Side-chain recognition between a minibinder and a PadR family regulator

The target is a PadR family transcriptional regulator, or possibly one domain of it: MVLRYLVLGLLTVRPMTGYDLKRAFDSSVRHFWAADRSQLYRTLAAIVEAGLAEVEVVPQESYPDRKVHTITDAGRAALRGWLASPLAPEDSREPFLGRLFFADQLDDDGVAGLLAARRALAEETVATLTAEEERVAAVLAGGGPDADRVRGTRGLALRLATLRHGLAHARTELAWLDETEREVLA

Its site is mostly helical, with aliphatic patches set among arginines and acidic residues. The binder is a 64-residue, three-helix miniprotein that starts as: MGSFAAFFAFTLFALAGGYNDESLRSFYEVVLEAFRALPSATREDLEDVEFFYRFFLESLRRRQ

In silico complex, binder last:
Amino acid sequence: MVLRYLVLGLLTVRPMTGYDLKRAFDSSVRHFWAADRSQLYRTLAAIVEAGLAEVEVVPQESYPDRKVHTITDAGRAALRGWLASPLAPEDSREPFLGRLFFADQLDDDGVAGLLAARRALAEETVATLTAEEERVAAVLAGGGPDADRVRGTRGLALRLATLRHGLAHARTELAWLDETEREVLA
Amino acid sequence: MGSFAAFFAFTLFALAGGYNDESLRSFYEVVLEAFRALPSATREDLEDVEFFYRFFLESLRRRQ
């Protein structure tokens, strides 16, 4: 359900093929929402069937036809309705905590390995998202009138907030892992 | 995995106000130079910068 609205959001930027959408998805919301190509294509088909987007088939001689998707007024209204809708509590599932809860079934090396694996993932997230923050900062500092067009926009603040959310959570997890390792591996 | 900074920069540049071929090209050069100055930037990051430049160039040409 959420994926439908993320796809509609990306289609507000411009009309897209499924290939364009996958590229845009991986460069925008991928850091907080996973979806493979198959899920995206099924979601596009459902959006078209519901009248929230239209598809134009552009024939090509030596290649498969291009299917270009354009959001409709109904699609824009659906997106705005979802964005304005009340937030509901979401069920949270944490497979790692499930493992940790019963990790007394492992020996000390097994517990250390489990915690080290989680740490590696959190460190990778910090490195990835920190590099993206640096790139955004460098674009803004590299400057001139063109960077001024972007600086201070509400869109900048909102999209950076999603990135900073990911960083805050990964850093909190690293701090928690430091504490947990001290308590259980000493 | 794509570059958040690349897509982000161009989408906000395009949404911040009117742009033309010249201003979009100028912004593309700003973004390229900024990425190249960072040790963390990969070839894939630079390819994403070019992809999103062309992405919005195509949008501009279709509005004609």
């Amino acid at each position: 359900m959420v994926l439908r609205y993320l796809v509609l959001g990306l289609l507000t930027v411009r009309p897209m093929t499924g290939y364009d959408l996958k590229r845009a998805f991986d460069s925008s919301v991928r850091h907080f929402w996973a979806a493979d190509r198959s899920q995206l294509y099924r979601t596009l088909a459902a959006i078209v069937e519901a009248g929230l987007a239209e598809v134009e088939v552009v024939p090509q001689e030596s290649y498969p036809d291009r299917k270009v998707h354009t959001i409709t007024d109904a699609g824009r209204a659906a997106l705005r309705g979802w964005l304005a809708s009340p937030l509901a509590p979401e069920d949270s599932r944490e497979p790692f905590l499930g493992r940790l809860f019963f990790a007394d079934q492992l020996d000390d090396d097994g517990v250390a390995g489990l915690l080290a694996a989680r740490r590696a993932l959190a460190e990778e997230t910090v490195a990835t998202l920190t590099a993206e923050e640096e790139r955004v900062a460098a674009v803004l500092a590299g400057g001139g009138p063109d960077a001024d067009r972007v600086r201070g926009t509400r869109g900048l603040a909102l999209r950076l907030a999603t990135l900073r959310h990911g960083l805050a959570h990964a850093r909190t997890e690293l701090a928690w892992l430091d504490e947990t390792e001290r308590e259980v591996l000493a | 995995m794509g570059s958040f900074a690349a897509f982000f920069a161009f989408t906000l540049f395009a949404l911040a106000g009117g742009y033309n071929d010249e201003s979009l090209r100028s912004f593309y050069e700003v973004v390229l130079e900024a990425f190249r100055a960072l040790p963390s930037a990969t070839r894939e990051d630079l390819e994403d910068v070019e992809f999103f430049y062309r992405f919005f160039l195509e949008s501009l040409r279709r509005r004609q």

Binder helix 1 runs from target S28 and E132 toward R149, helix 2 covers target V139, and helix 3 faces target R14 and R23. Every structure and binding verdict here comes from computation rather than experiment. Each trial makes substitutions in the incumbent, the best binder so far.

Trial 1. A9L enlarges a helix 1 alanine that only grazes target V139 and V150. With A9L, predicted binding comes out weaker than for the incumbent, so alanine stays. The leucine rests against target V136 and V139, while binder A5 loses V136, suggesting that the added bulk displaces existing packing.

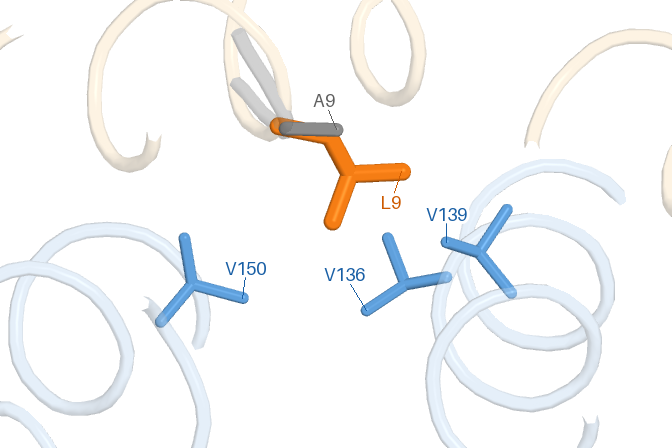
A9L beside target V136, V139 and V150, with the old side chain gray, the new one orange and target residues blue. Here and below, any dashes link polar atoms that lie close in one sampled model; the text counts only contacts that most of the models share.

Trial 2. Y19K replaces a loop tyrosine that brushes target R149, and E58Y replaces a helix 3 glutamate salt-bridged to target R14 and R66. The pair probably leaves the modelled binder holding less tightly, and is dropped. Y58 hydrogen-bonds to R66, K19 finds no steady partner, and helix 1 loses contacts with target R149 and R159. The lost charge pairing is a plausible cause, though neither substitution is tested alone.

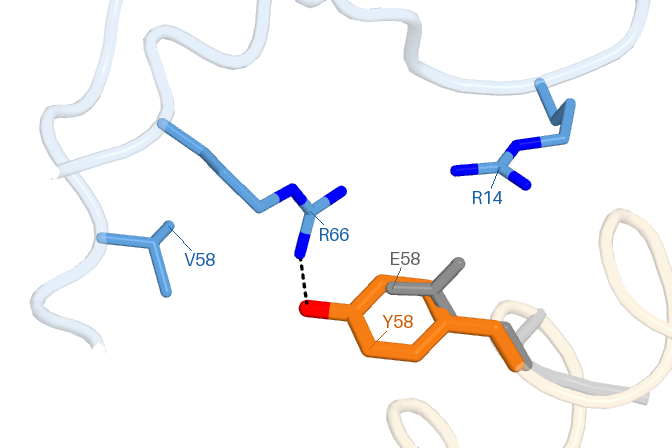
E58Y with target R14, V58 and R66.

Trial 3. F4L and L15E both alter helix 1, where F4 lies against target S28, H31, E132, R159 and L163, and L15 skims R159. The prediction, in short, is likely better binding, and both enter the incumbent. L4 keeps the ring's partners except R159, which binder L12 now meets, and E15 still only skims that arginine. An easier fit or charge attraction may contribute, but the credit cannot be divided.

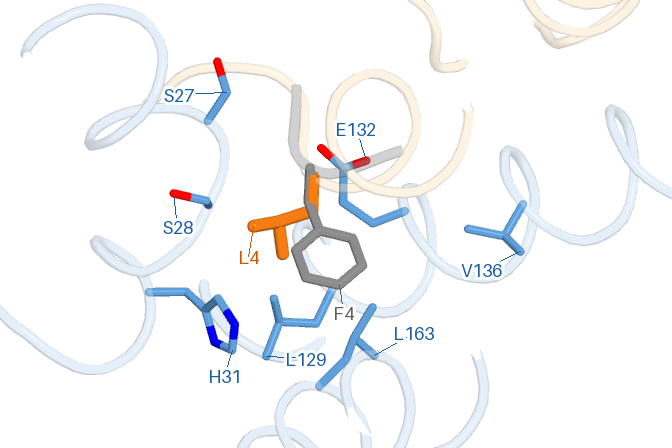
F4L with target S28, H31, E132 and L163.

Trial 4. A41I enlarges a loop alanine in marginal contact with target R135. For predicted binding, it is very harmful, and alanine stays. The variant cannot be placed reliably on the target, so no contacts explain the loss.

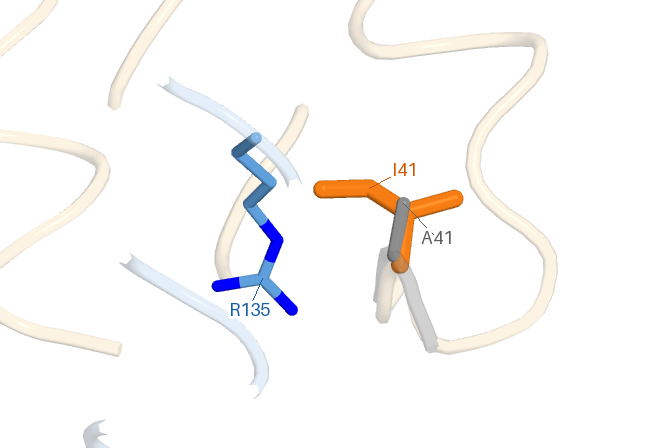
A41I, overlaid on the earlier design's pose, with target R135.

Trial 5. A5S alters a helix 1 alanine lying against target R135 and V136, and L38V shortens a loop leucine resting on target E134 and R135. Taken together, they appear to disfavor modelled binding strongly, and are dropped. S5 adds hydrogen bonds to target E132 and R135, while V38 keeps only E134. The new bonds may not repay the cost of burying a hydroxyl and loosening the packing on R135.

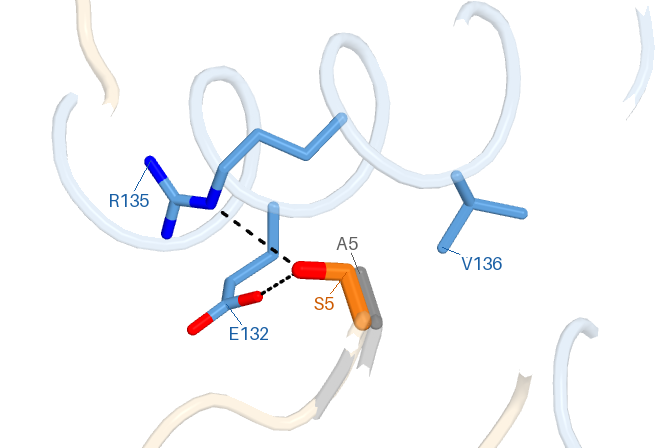
A5S with target E132, R135 and V136.

Trial 6. L12A trims a helix 1 leucine that contacts target V150, G155, L156 and R159. In essence, it pushes predicted binding upward, and joins the incumbent. A12 keeps only V150, but binder F8, F13 and E15 gain packing with target L163, V150 and T153, respectively. The smaller side chain probably lets the helix seat better.

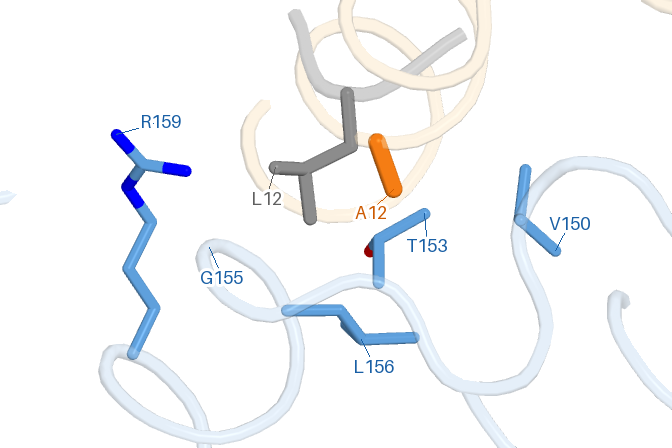
L12A with target V150, G155, L156 and R159.

Trial 7. G2K replaces a loop glycine whose backbone hydrogen-bonds to that of target D26, and A12Y replaces the alanine on target V150. With both, computed binding comes out far weaker, and the incumbent stands. K2 sits near the like-charged target R23. Y12 reaches target G155, L156 and R159, but binder F8 loses L163 and F13 loses V150. Repulsion, crowding or both may be responsible.

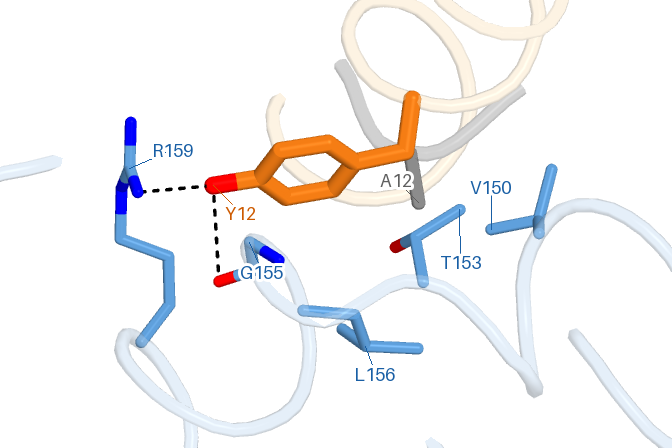
A12Y with target V150, G155, L156 and R159.

Trial 8. L4K puts a charge where leucine lies against target S28, H31 and E132. It probably leaves the modelled complex less tightly bound, and is dropped. Lysine keeps those partners and adds S27, while binder E15 trades target T153 and G155 for a salt bridge to R159. Partly burying a charge may cost more than the nearby E132 returns.

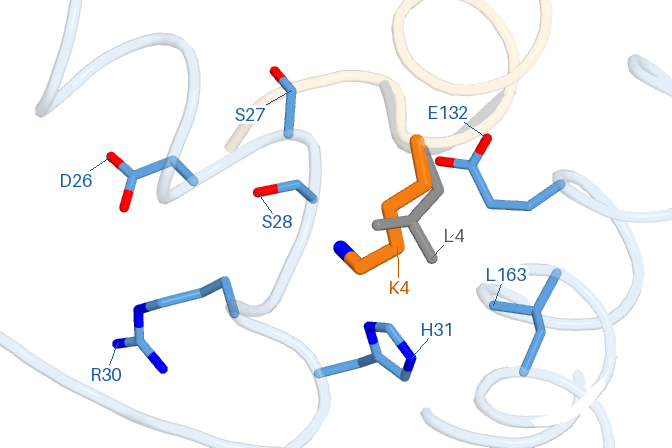
L4K with target S27, S28, H31 and E132.

Trial 9. L38M replaces the loop leucine on target E134 and R135. The short prediction is likely no change, so leucine stays. Methionine covers the same residues, suggesting that either nonpolar chain suits their aliphatic stems.

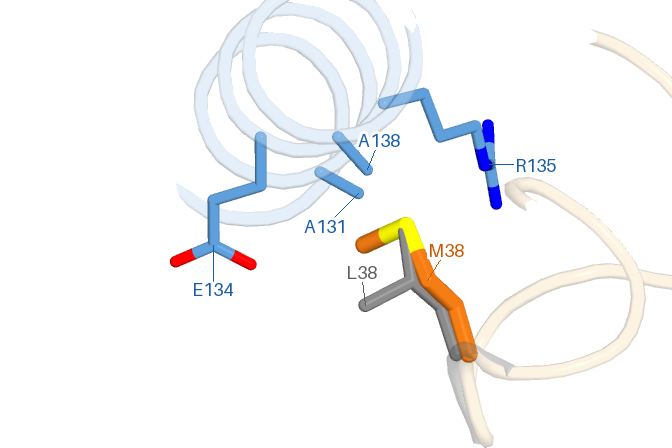
L38M with target A131, E134, R135 and A138.

Trial 10. G2H replaces the glycine bonded to target D26, and F8G removes a helix 1 ring seated against target R159, L160 and L163. For computed binding, the pair is harmful, and is dropped. H2 touches target R23, D26 and S27, whereas G8 scarcely reaches L156. Lost hydrophobic packing and a less stable helix are plausible causes, although G2H may share the blame.

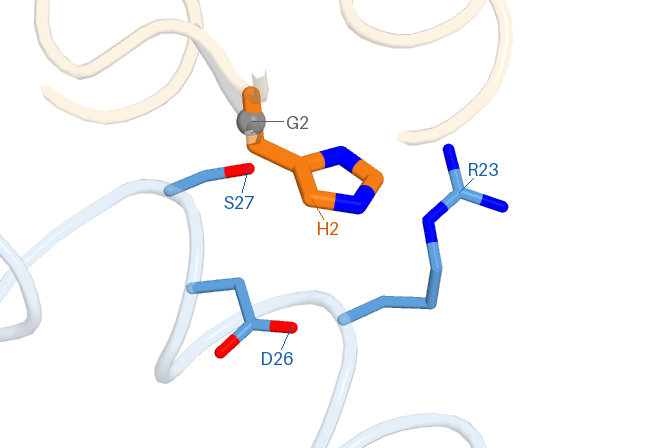
G2H with target R23, D26 and S27.

Trial 11. M1V shortens the terminal methionine, which leans on target R30. Taken on its own, it appears neutral for predicted binding, and is not kept. Valine only brushes target D26, so the R30 contact seems to be worth little.

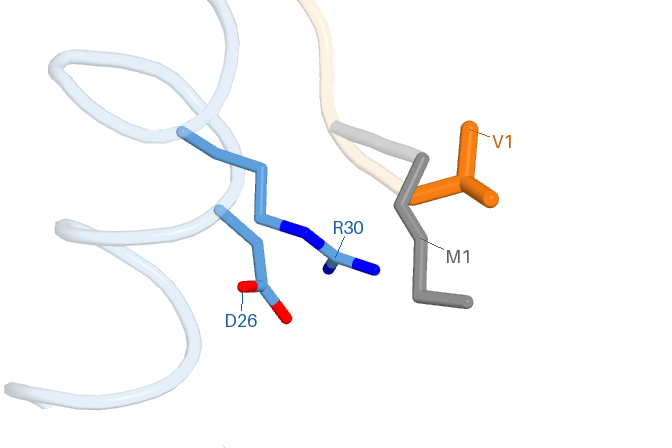
M1V with target D26 and R30.

Trial 12. G2R replaces the glycine at target D26, and E15R reverses the charge of a glutamate that touches target T153 and hydrogen-bonds to the G155 backbone. In essence, the pair pushes predicted binding sharply downward, and is dropped. No reliable bound arrangement emerges. Repulsion from target R23 and R159 is conceivable, but there are no contacts to confirm it.

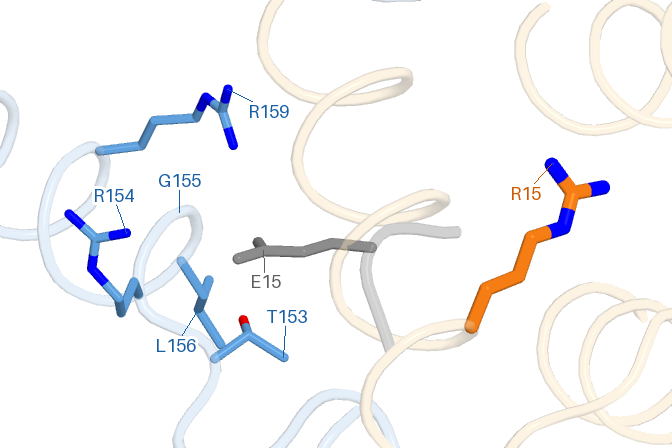
E15R, overlaid on the earlier design's pose, with target T153, R154, G155 and R159.

Trial 13. A16S adds a hydroxyl at the end of helix 1, where alanine meets target R149. With A16S, computed binding comes out about equal, and the incumbent stands. Serine hydrogen-bonds to R149, but binder G17 loses its own bond to that arginine, so the changes may cancel.

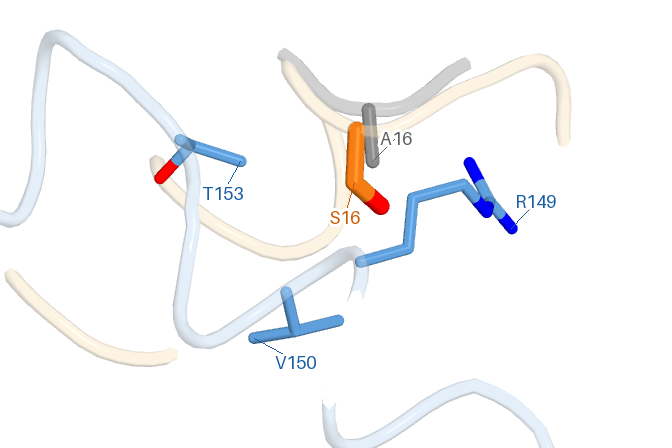
A16S with target R149, V150 and T153.

Trial 14. F8D puts a carboxylate in place of the ring on target R159, L160 and L163. It probably loosens the binder's predicted hold, and is dropped. D8 forms a salt bridge to R159 and touches L156, but gives up L160 and L163. Charge pairing seems a poor exchange for covering those leucines.

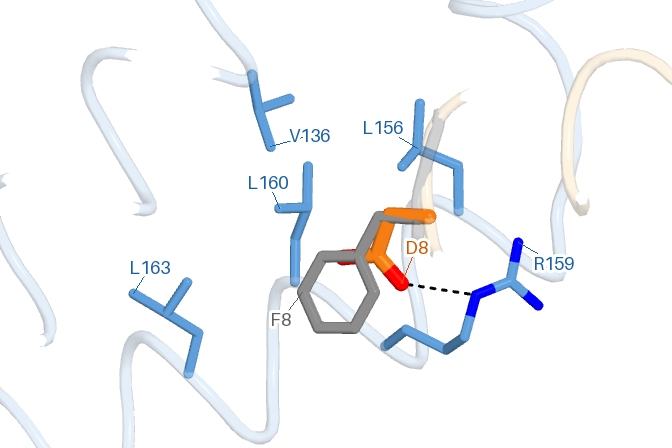
F8D with target L156, R159, L160 and L163.

Trial 15. F7W enlarges a helix 1 ring that contacts target L10, S27, S28 and R159. Briefly put, predicted binding is likely unchanged, and phenylalanine stays. Tryptophan gains target V13 and A24 but leaves R159, and binder S3 loses its hydrogen bond to target E132, apparently an even trade.

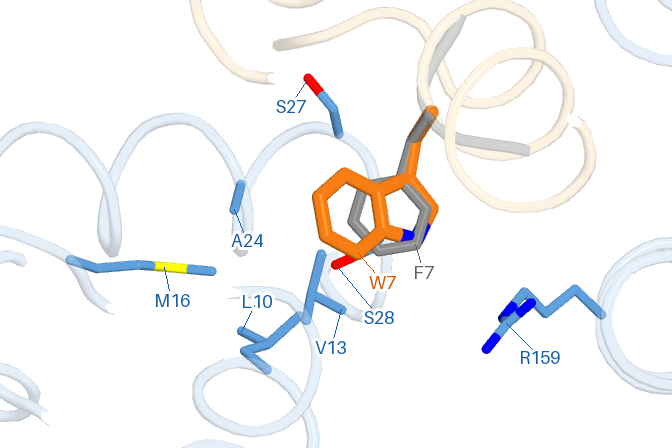
F7W with target L10, V13, A24, S27 and S28.

Trial 16. A41T replaces the loop alanine that grazes target R135. For predicted binding, it is beneficial, and enters the incumbent. Threonine also only grazes R135, so the contacts do not explain the gain. Since isoleucine is likewise β-branched, threonine's smaller size or polarity may be what suits this loop.

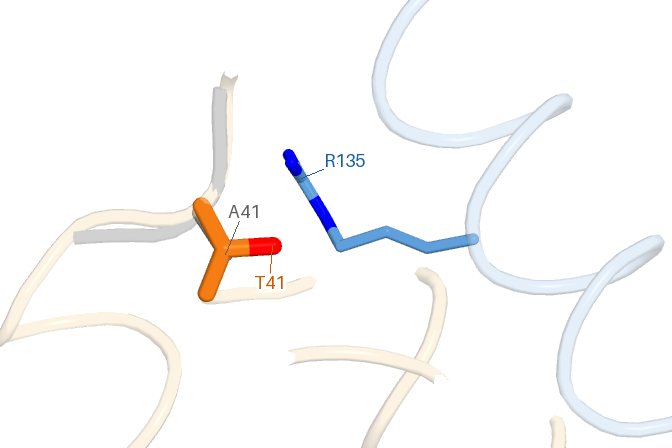
A41T with target R135.

The best design carries F4L, L12A, L15E and A41T, and is predicted to bind far better than the start, with a confidently modelled interface: MGSLAAFFAFTAFAEAGGYNDESLRSFYEVVLEAFRALPSTTREDLEDVEFFYRFFLESLRRRQ

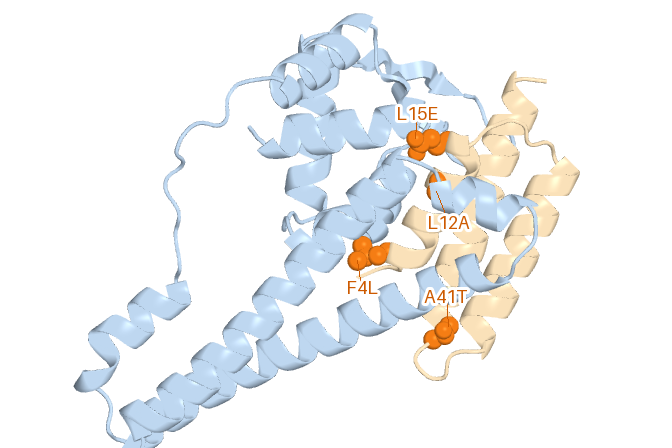
The final complex, with the target pale blue, the binder pale orange and side chains that differ from the start as orange spheres.

The predictions favor a binder whose first helix presents a nonpolar face of graded size: leucine at position 4, either tested aromatic ring at 7, phenylalanine at 8 over target L160 and L163, and alanines at 9 and 12. Binder E15, at target T153 and G155, belongs to this pattern, although its benefit is not separated from that of L4. Position 38 accepts leucine or methionine, and position 41 does best with threonine. The rest of the modelled interface rests largely on binder F27, V31 and F35 around target V139, the phenylalanines of helix 3, and binder D45, D48 and E58, paired with target R135, R23 and R66, respectively.

The predictions disfavor leucine-sized bulk at binder positions 9 and 12, isoleucine at 41, lysine at 4 and aspartate at 8. Paired substitutions also warn, less specifically, against basic residues at 2 and 15, serine at 5, valine at 38 and loss of the acid at 58. This target appears to reward side chains that leave their neighbors well seated more than those that simply add contacts.